Student: The target is the SoxS protein of Alphaproteobacteria, possibly a single domain of it.

Target sequence: MLMVEQDGCAYCRMWNADLGPIYPKTPEGKLAPLEHVQLRSDWDSGLEIGPRPVFTPTFILLEGTREVGRIEGYPGEDFFWGLLGMALRSAGADLPQPQ

Starting minibinder, 74 residues: SRRREVLERYPAYYRTFSAMADWYVEKHGGRASERALRKVLRLFKRLARDNANDQNISDEELEIIFEIYLELNQ

The predicted pose of the binder on its target:
Amino acid sequence: MLMVEQDGCAYCRMWNADLGPIYPKTPEGKLAPLEHVQLRSDWDSGLEIGPRPVFTPTFILLEGTREVGRIEGYPGEDFFWGLLGMALRSAGADLPQPQ
Amino acid sequence: SRRREVLERYPAYYRTFSAMADWYVEKHGGRASERALRKVLRLFKRLARDNANDQNISDEELEIIFEIYLELNQ
């Protein structure tokens, strides 16, 4: 899973403080390992993704090089886990590997 | 129409709000009142207003997004 972020992003700092230390230890984090990327880099080169992110952070769930789900913005912990759970279920068994 | 214009200009806002609202509905047994969904809208308005991505969606346009969601998911 890609976390698209930028400098000065308050919601990115909030996610990193709330969930950054624990995410890799969760079942979700092991299923969809996180990679941090900068919005203004070439992070989407060679990927089949939907619209360019409007909100930061934006989390893009990948199956190989194809986007199979996303979480736009960080509305808080409960919504993040809920939206991630929905995205993982929607993507089915095809999902644990960001590429 | 005004509704179509808002959806074409702000697709990310509708998509983000609808995802939050859909999860909220699922969490609460597959239904939620308009009053409950307005709580989700208030949280979303804070996210939308504080986002730094140079889009200036108005509160009126956010209300239109909310009404479209209600109409399509009733």

Where do they meet?

Tutor: The binder's second and third helices cover a largely hydrophobic site, including target Val54, Phe55 and Pro75 in loops and Phe79 and Met86 on a helix. The structures and outcomes are all predictions, with no measured affinities behind them.

Student: What happens with leucine in place of Ala12 and histidine in place of Trp23 in the binder?

Tutor: That candidate ranks far lower. On helix 2, Ala12 meets target Val54, while Trp23 covers target Asp78, Phe79, Gly82 and Met86. Leucine may crowd its spot and histidine may cover too little, but the candidate has no reliable placement to check.

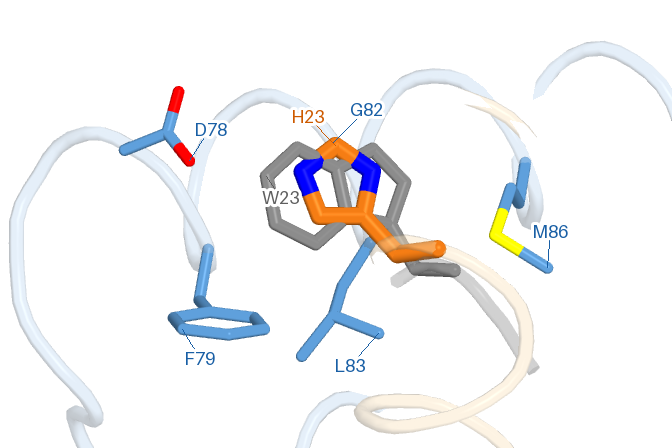
Histidine in place of Trp23 near target Asp78, Phe79 and Met86, with the old side chain gray, the new orange and target residues blue. Here and below, any dashes link polar atoms that lie close in one sampled model; the text follows the consensus of the predictions, so the two can differ.

Student: And alanine in place of Glu26, with serine in place of Gln55?

Tutor: It comes out behind in the prediction. Alanine gives up helix 2's salt bridge to target Arg89 and a contact with Met86, and serine loses a faint loop contact with target Val54. Binder Asn53 also loses its hydrogen bonds, so several losses may contribute.

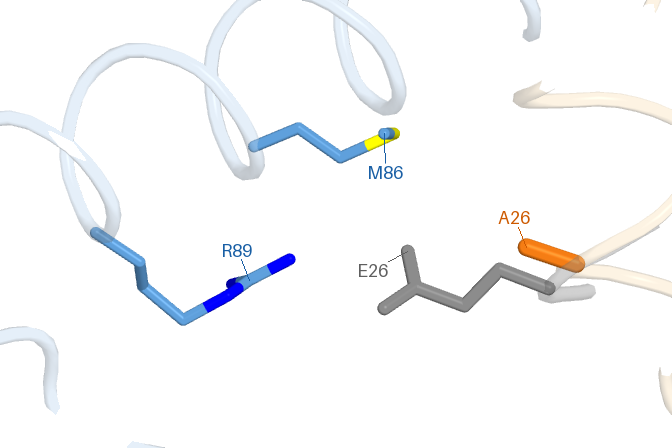
Alanine in place of Glu26, with target Met86 and Arg89.

Student: What about serine in place of Phe44 and glutamine in place of Asn51?

Tutor: This ranks far higher and becomes the parent sequence, the base for further substitutions. On helix 3, serine drops Phe44's contact with target Phe55. Where Asn51 only grazes the target, Gln51 lies against its Tyr11 and Tyr74, hydrogen-bonds to the Tyr74 backbone, and pairs backbone to backbone with Thr56. The longer amide plausibly drives the gain, though the two changes come together.

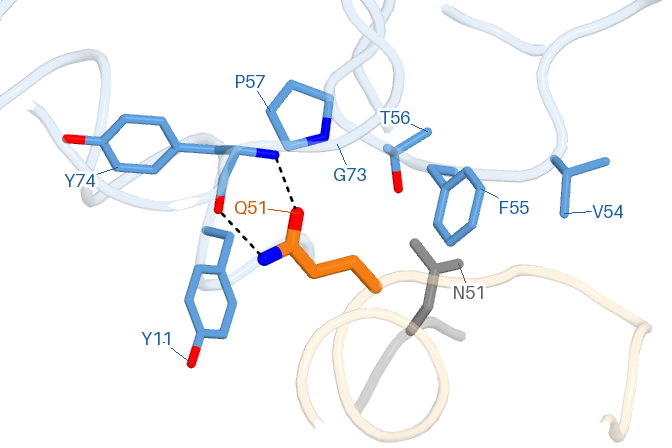
Glutamine in place of Asn51, with target Tyr11, Thr56 and Tyr74.

Student: Next, phenylalanine in place of Tyr13 and leucine in place of Arg15?

Tutor: The pair falls far behind the new parent sequence. On helix 2, position 13 loses its hold on target Val54 and Phe55. Leucine touches target Arg70 and removes a like charge beside it, but forfeits the salt bridge to Glu72, which may matter more.

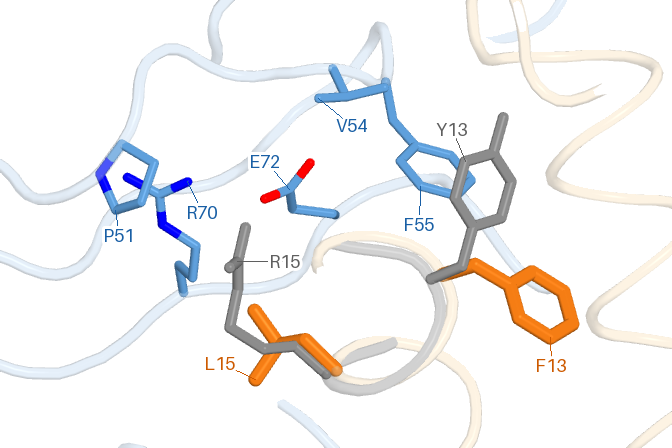
Phenylalanine in place of Tyr13 and leucine in place of Arg15, with target Val54, Phe55, Arg70 and Glu72.

Student: How about glutamine in place of Arg15 and methionine in place of Asp50?

Tutor: It ranks far lower, and its position on the target is uncertain. Glutamine cannot form a salt bridge with target Glu72, and methionine on helix 3 is poorly suited to replace Asp50's hydrogen bond to target Tyr11. Either could be responsible.

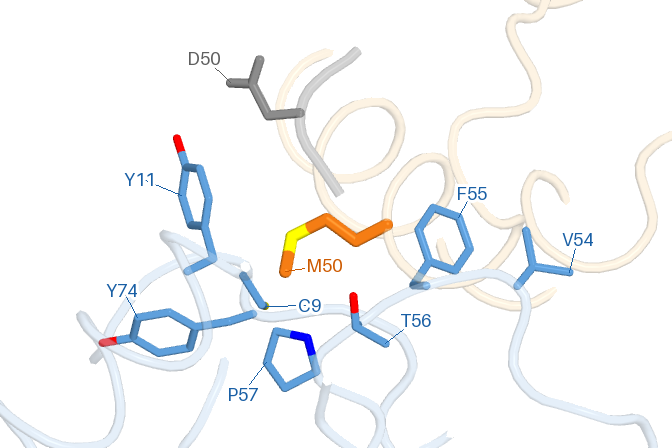
Methionine in place of Asp50, overlaid on the parent pose, with target Tyr11, Thr56 and Tyr74.

Student: Suppose we have arginine in place of Tyr13 and phenylalanine in place of Gln51?

Tutor: The prediction puts that far behind. Arg13 keeps target Phe55 but loses Val54. Phe51 rests against both, abandoning glutamine's hydrogen bonds, and binder Asp50 loses its bond to target Tyr11. New hydrogen bonds elsewhere apparently do not compensate.

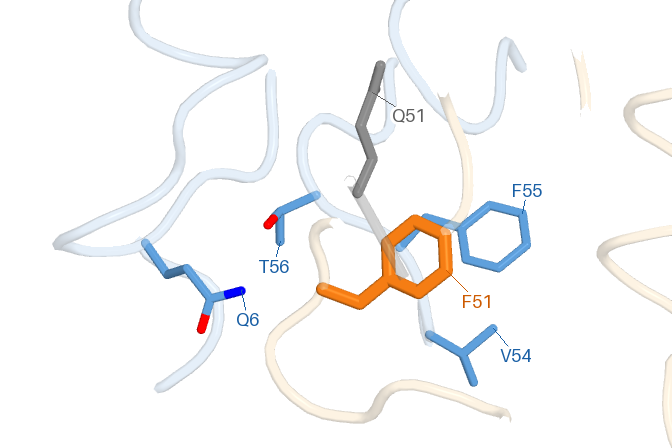
Phenylalanine in place of Gln51, the old binder overlaid on the new pose, with target Val54, Phe55 and Thr56.

Student: And tryptophan in place of Tyr13, with histidine in place of Trp23?

Tutor: This candidate ranks far lower. Trp13 reaches target Phe55 but not Val54, and His23 retains target Phe79, Gly82 and Met86 but not Asp78. Both remain aromatic, which suggests that ring size and shape matter.

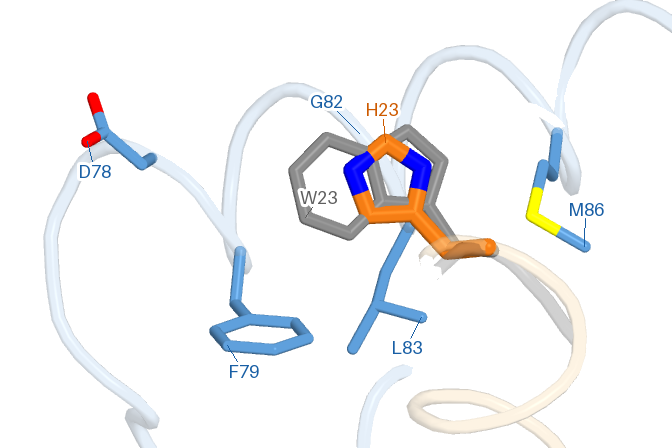
Histidine in place of Trp23, with target Asp78, Phe79, Gly82 and Met86.

Student: What of tyrosine in place of Trp23 and glycine in place of Gln51?

Tutor: It comes out far behind, without a dependable docked structure. Tyrosine offers the target helix less surface than tryptophan, while glycine removes the side chain lying against target Tyr11 and Tyr74 and may loosen helix 3. Those reasons are only inferences.

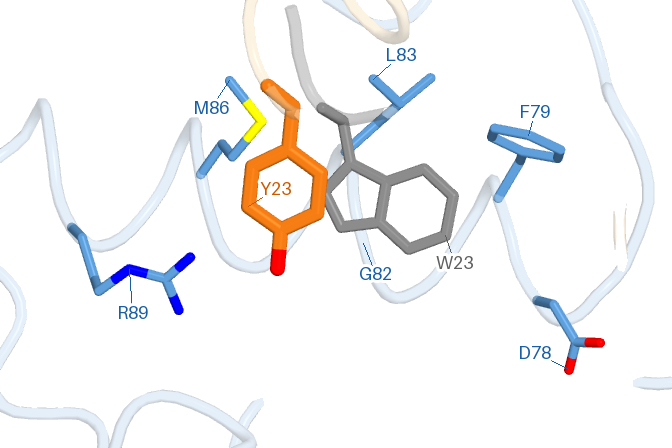
Tyrosine in place of Trp23, with target Phe79, Gly82 and Met86.

Student: Then phenylalanine in place of Tyr13 and proline in place of Asn53?

Tutor: It ranks about level, so the parent sequence stays. Phe13 only brushes target Phe55, and proline in the binder's loop loses Asn53's hydrogen bonds to target Gln6 and Val54. New contacts from binder Ala12 and Ala48 to target Phe55 may offset this. Since Phe13 is tolerated here, suspicion for its earlier pairing shifts toward Leu15.

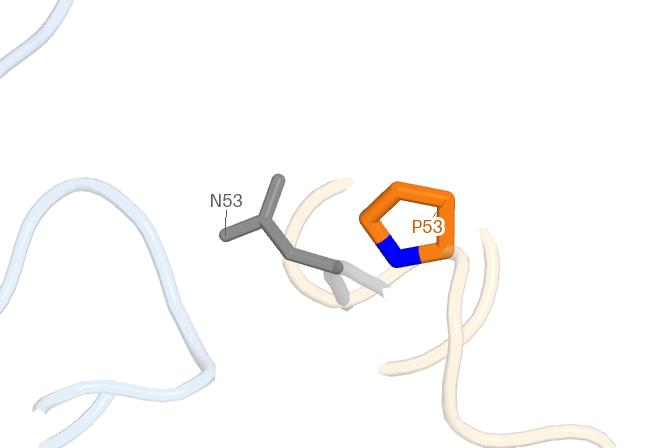
Proline in place of Asn53, with the old binder overlaid on the new pose.

Student: What about phenylalanine in place of Ser44 and valine in place of Asn53?

Tutor: That comes out ahead, and both substitutions enter the parent sequence. Valine loses the hydrogen bond to target Gln6 but keeps the backbone pairing with Val54 and nestles among Leu39, Val54, Phe55 and Thr56, a patch suited to its nonpolar branches. Binder Asp54 also gains a salt bridge to target Arg40. The restored Phe44 makes no lasting target contact, so valine seems the likelier cause, although phenylalanine could help the binder fold.

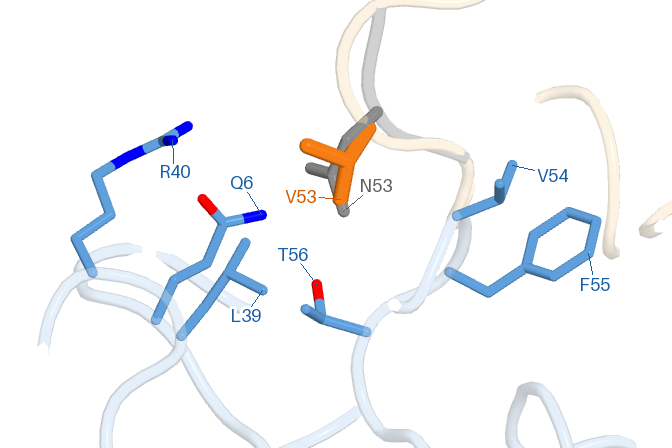
Valine in place of Asn53, with target Leu39, Val54, Phe55 and Thr56.

Student: How does lysine in place of Trp23 fare, with leucine in place of Asp50?

Tutor: Lower than the updated parent sequence. Lysine still lies along target Phe79, Gly82 and Met86, but loses Asp78 and brings positive charge near Arg89. Leucine touches target Tyr11 without the hydrogen bond. Each seems to fill the space with less suitable chemistry.

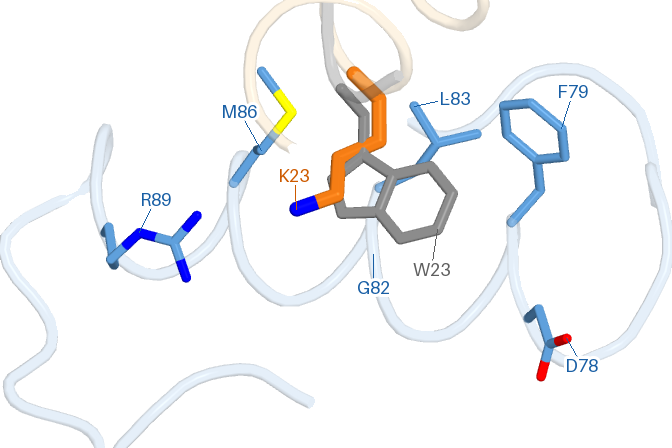
Lysine in place of Trp23, with target Phe79, Met86 and Arg89.

Student: And serine in place of Ala19, with leucine in place of Gln51?

Tutor: The candidate lands far behind. Position 19 on helix 2 hardly reaches the target either way. Leu51 keeps target Tyr11 and the backbone pairing with Thr56, and adds Phe55, but loses both contact and hydrogen bond with Tyr74. That points to glutamine's amide, though serine could also weaken its helix.

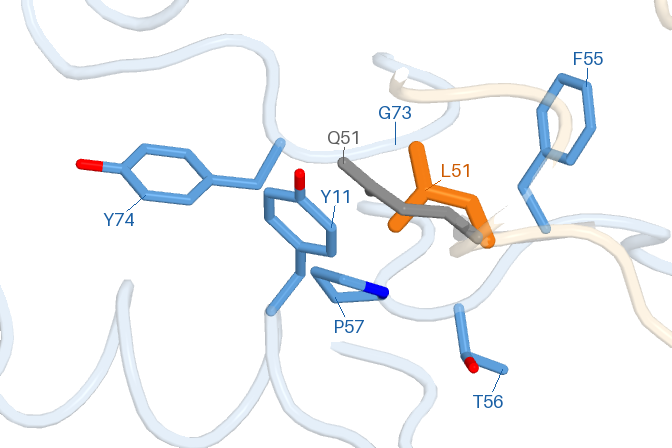
Leucine in place of Gln51, with target Tyr11, Phe55, Thr56 and Tyr74.

Student: What follows from isoleucine in place of Met20 and serine in place of Val40?

Tutor: A far lower rank. Isoleucine on helix 2 keeps target Phe79 but misses Pro75, which the longer methionine reaches. Serine on helix 3 loses valine's contact with target Phe79. Binder Leu43 picks up target Pro75, but this hydrophobic patch is probably less well covered.

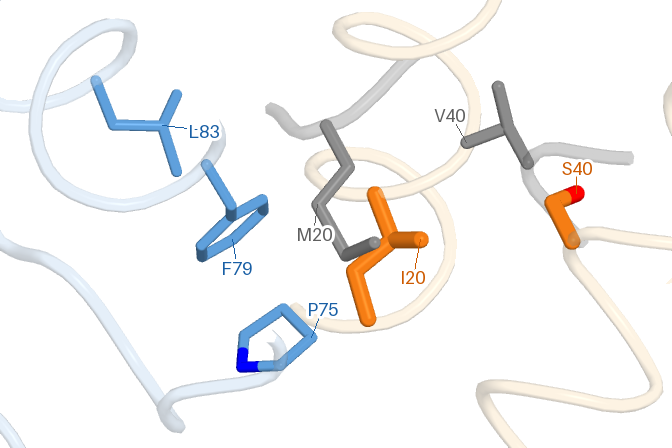
Isoleucine in place of Met20 and serine in place of Val40, with target Pro75, Phe79 and Leu83.

Student: Consider aspartate in place of Arg15 and arginine in place of Thr16.

Tutor: It comes out far behind in the prediction. Asp15 loses the salt bridge to target Glu72. Arg16 hydrogen-bonds to the backbone of target Arg70 and Glu72, but lacks threonine's contact with Phe55. Moving the positive charge one step along helix 2 does not appear to preserve its role.

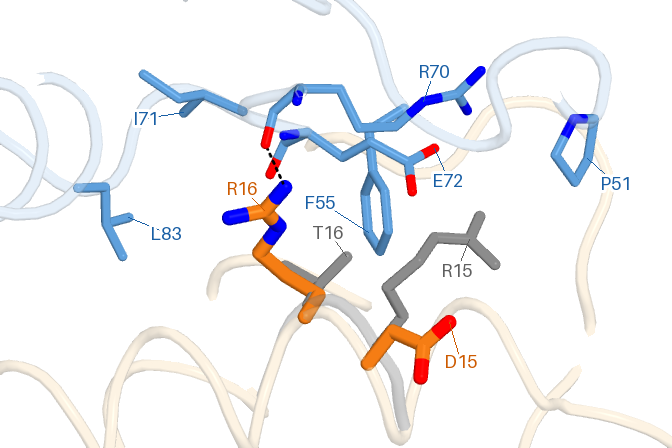
Aspartate in place of Arg15 and arginine in place of Thr16, with target Phe55, Arg70 and Glu72.

Student: What about tyrosine in place of both Arg15 and Leu47?

Tutor: That ranks far lower. On helix 3, Tyr47 keeps leucine's contacts with target Phe55, Gly73 and Pro75, adding Tyr74 and hydrogen bonds to the Glu72 and Gly73 backbone. However, Tyr15 has no stable target partner, and binder Val40 loses target Phe79. The missing salt bridge, or strain from the larger ring at 47, may outweigh the additions.

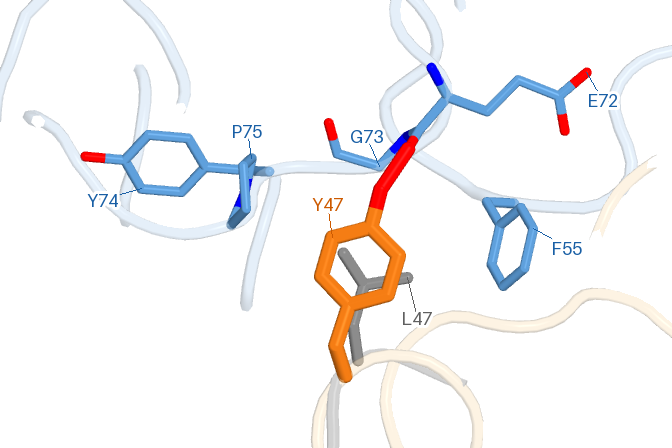
Tyrosine in place of Leu47, with target Phe55, Glu72, Gly73, Tyr74 and Pro75.

Student: And lysine in place of Tyr13, with serine in place of Ala48?

Tutor: It falls far behind, and no trustworthy arrangement emerges. In the parent sequence, Tyr13 lies against target Val54 and Phe55, and Ala48 on helix 3 skims that same Phe55. Charge and polarity may suit this greasy surface poorly, but there are no contacts to confirm it.

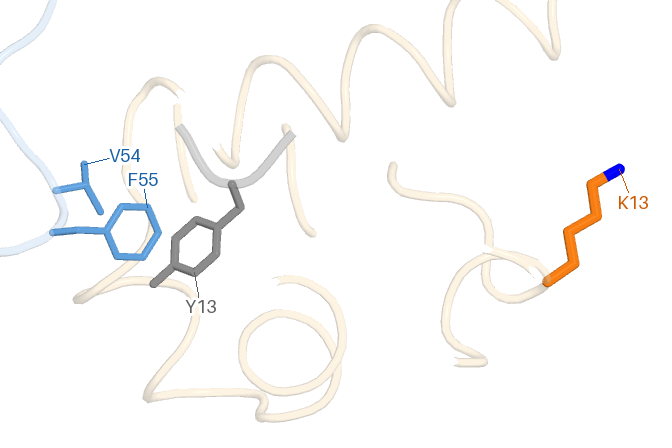
Lysine in place of Tyr13, overlaid on the parent pose, with target Val54 and Phe55.

Student: Which design ranks highest overall?

Tutor: The one with glutamine in place of Asn51 and valine in place of Asn53, with Phe44 restored. It comes out far ahead of the start, with a confidently predicted interface.

Final sequence: SRRREVLERYPAYYRTFSAMADWYVEKHGGRASERALRKVLRLFKRLARDQAVDQNISDEELEIIFEIYLELNQ

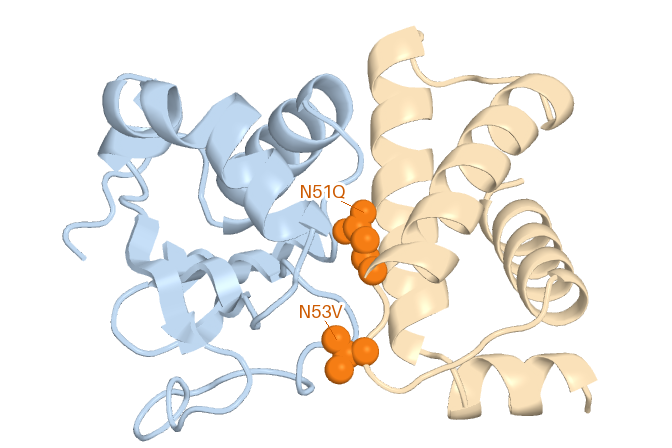
The final complex, with the target pale blue, the binder pale orange and the side chains that differ from the start as orange spheres.

Student: So what does this target want from a binder?

Tutor: The substitutions come in pairs, so individual preferences are inferred. The predictions favor glutamine at binder position 51, reaching target Tyr11 and Tyr74, and a compact hydrophobic residue at 53, beside target Leu39 and Val54. Both positions also pair with the target's backbone.

They favor keeping the nonpolar cover: binder Tyr13 and Thr16 at target Phe55, Leu47 at target Phe55 and Pro75, and Met20, Val40 and the broad ring of Trp23 around target Phe79. Around that core, they favor binder Arg15 opposite target Glu72, binder Glu26 opposite target Arg89, and binder Asp50 hydrogen-bonded to target Tyr11.

The predictions argue against positive charge at binder position 13, smaller or charged residues at 23, removing the amide at 51, and giving up those polar pairings, even when new contacts appear elsewhere.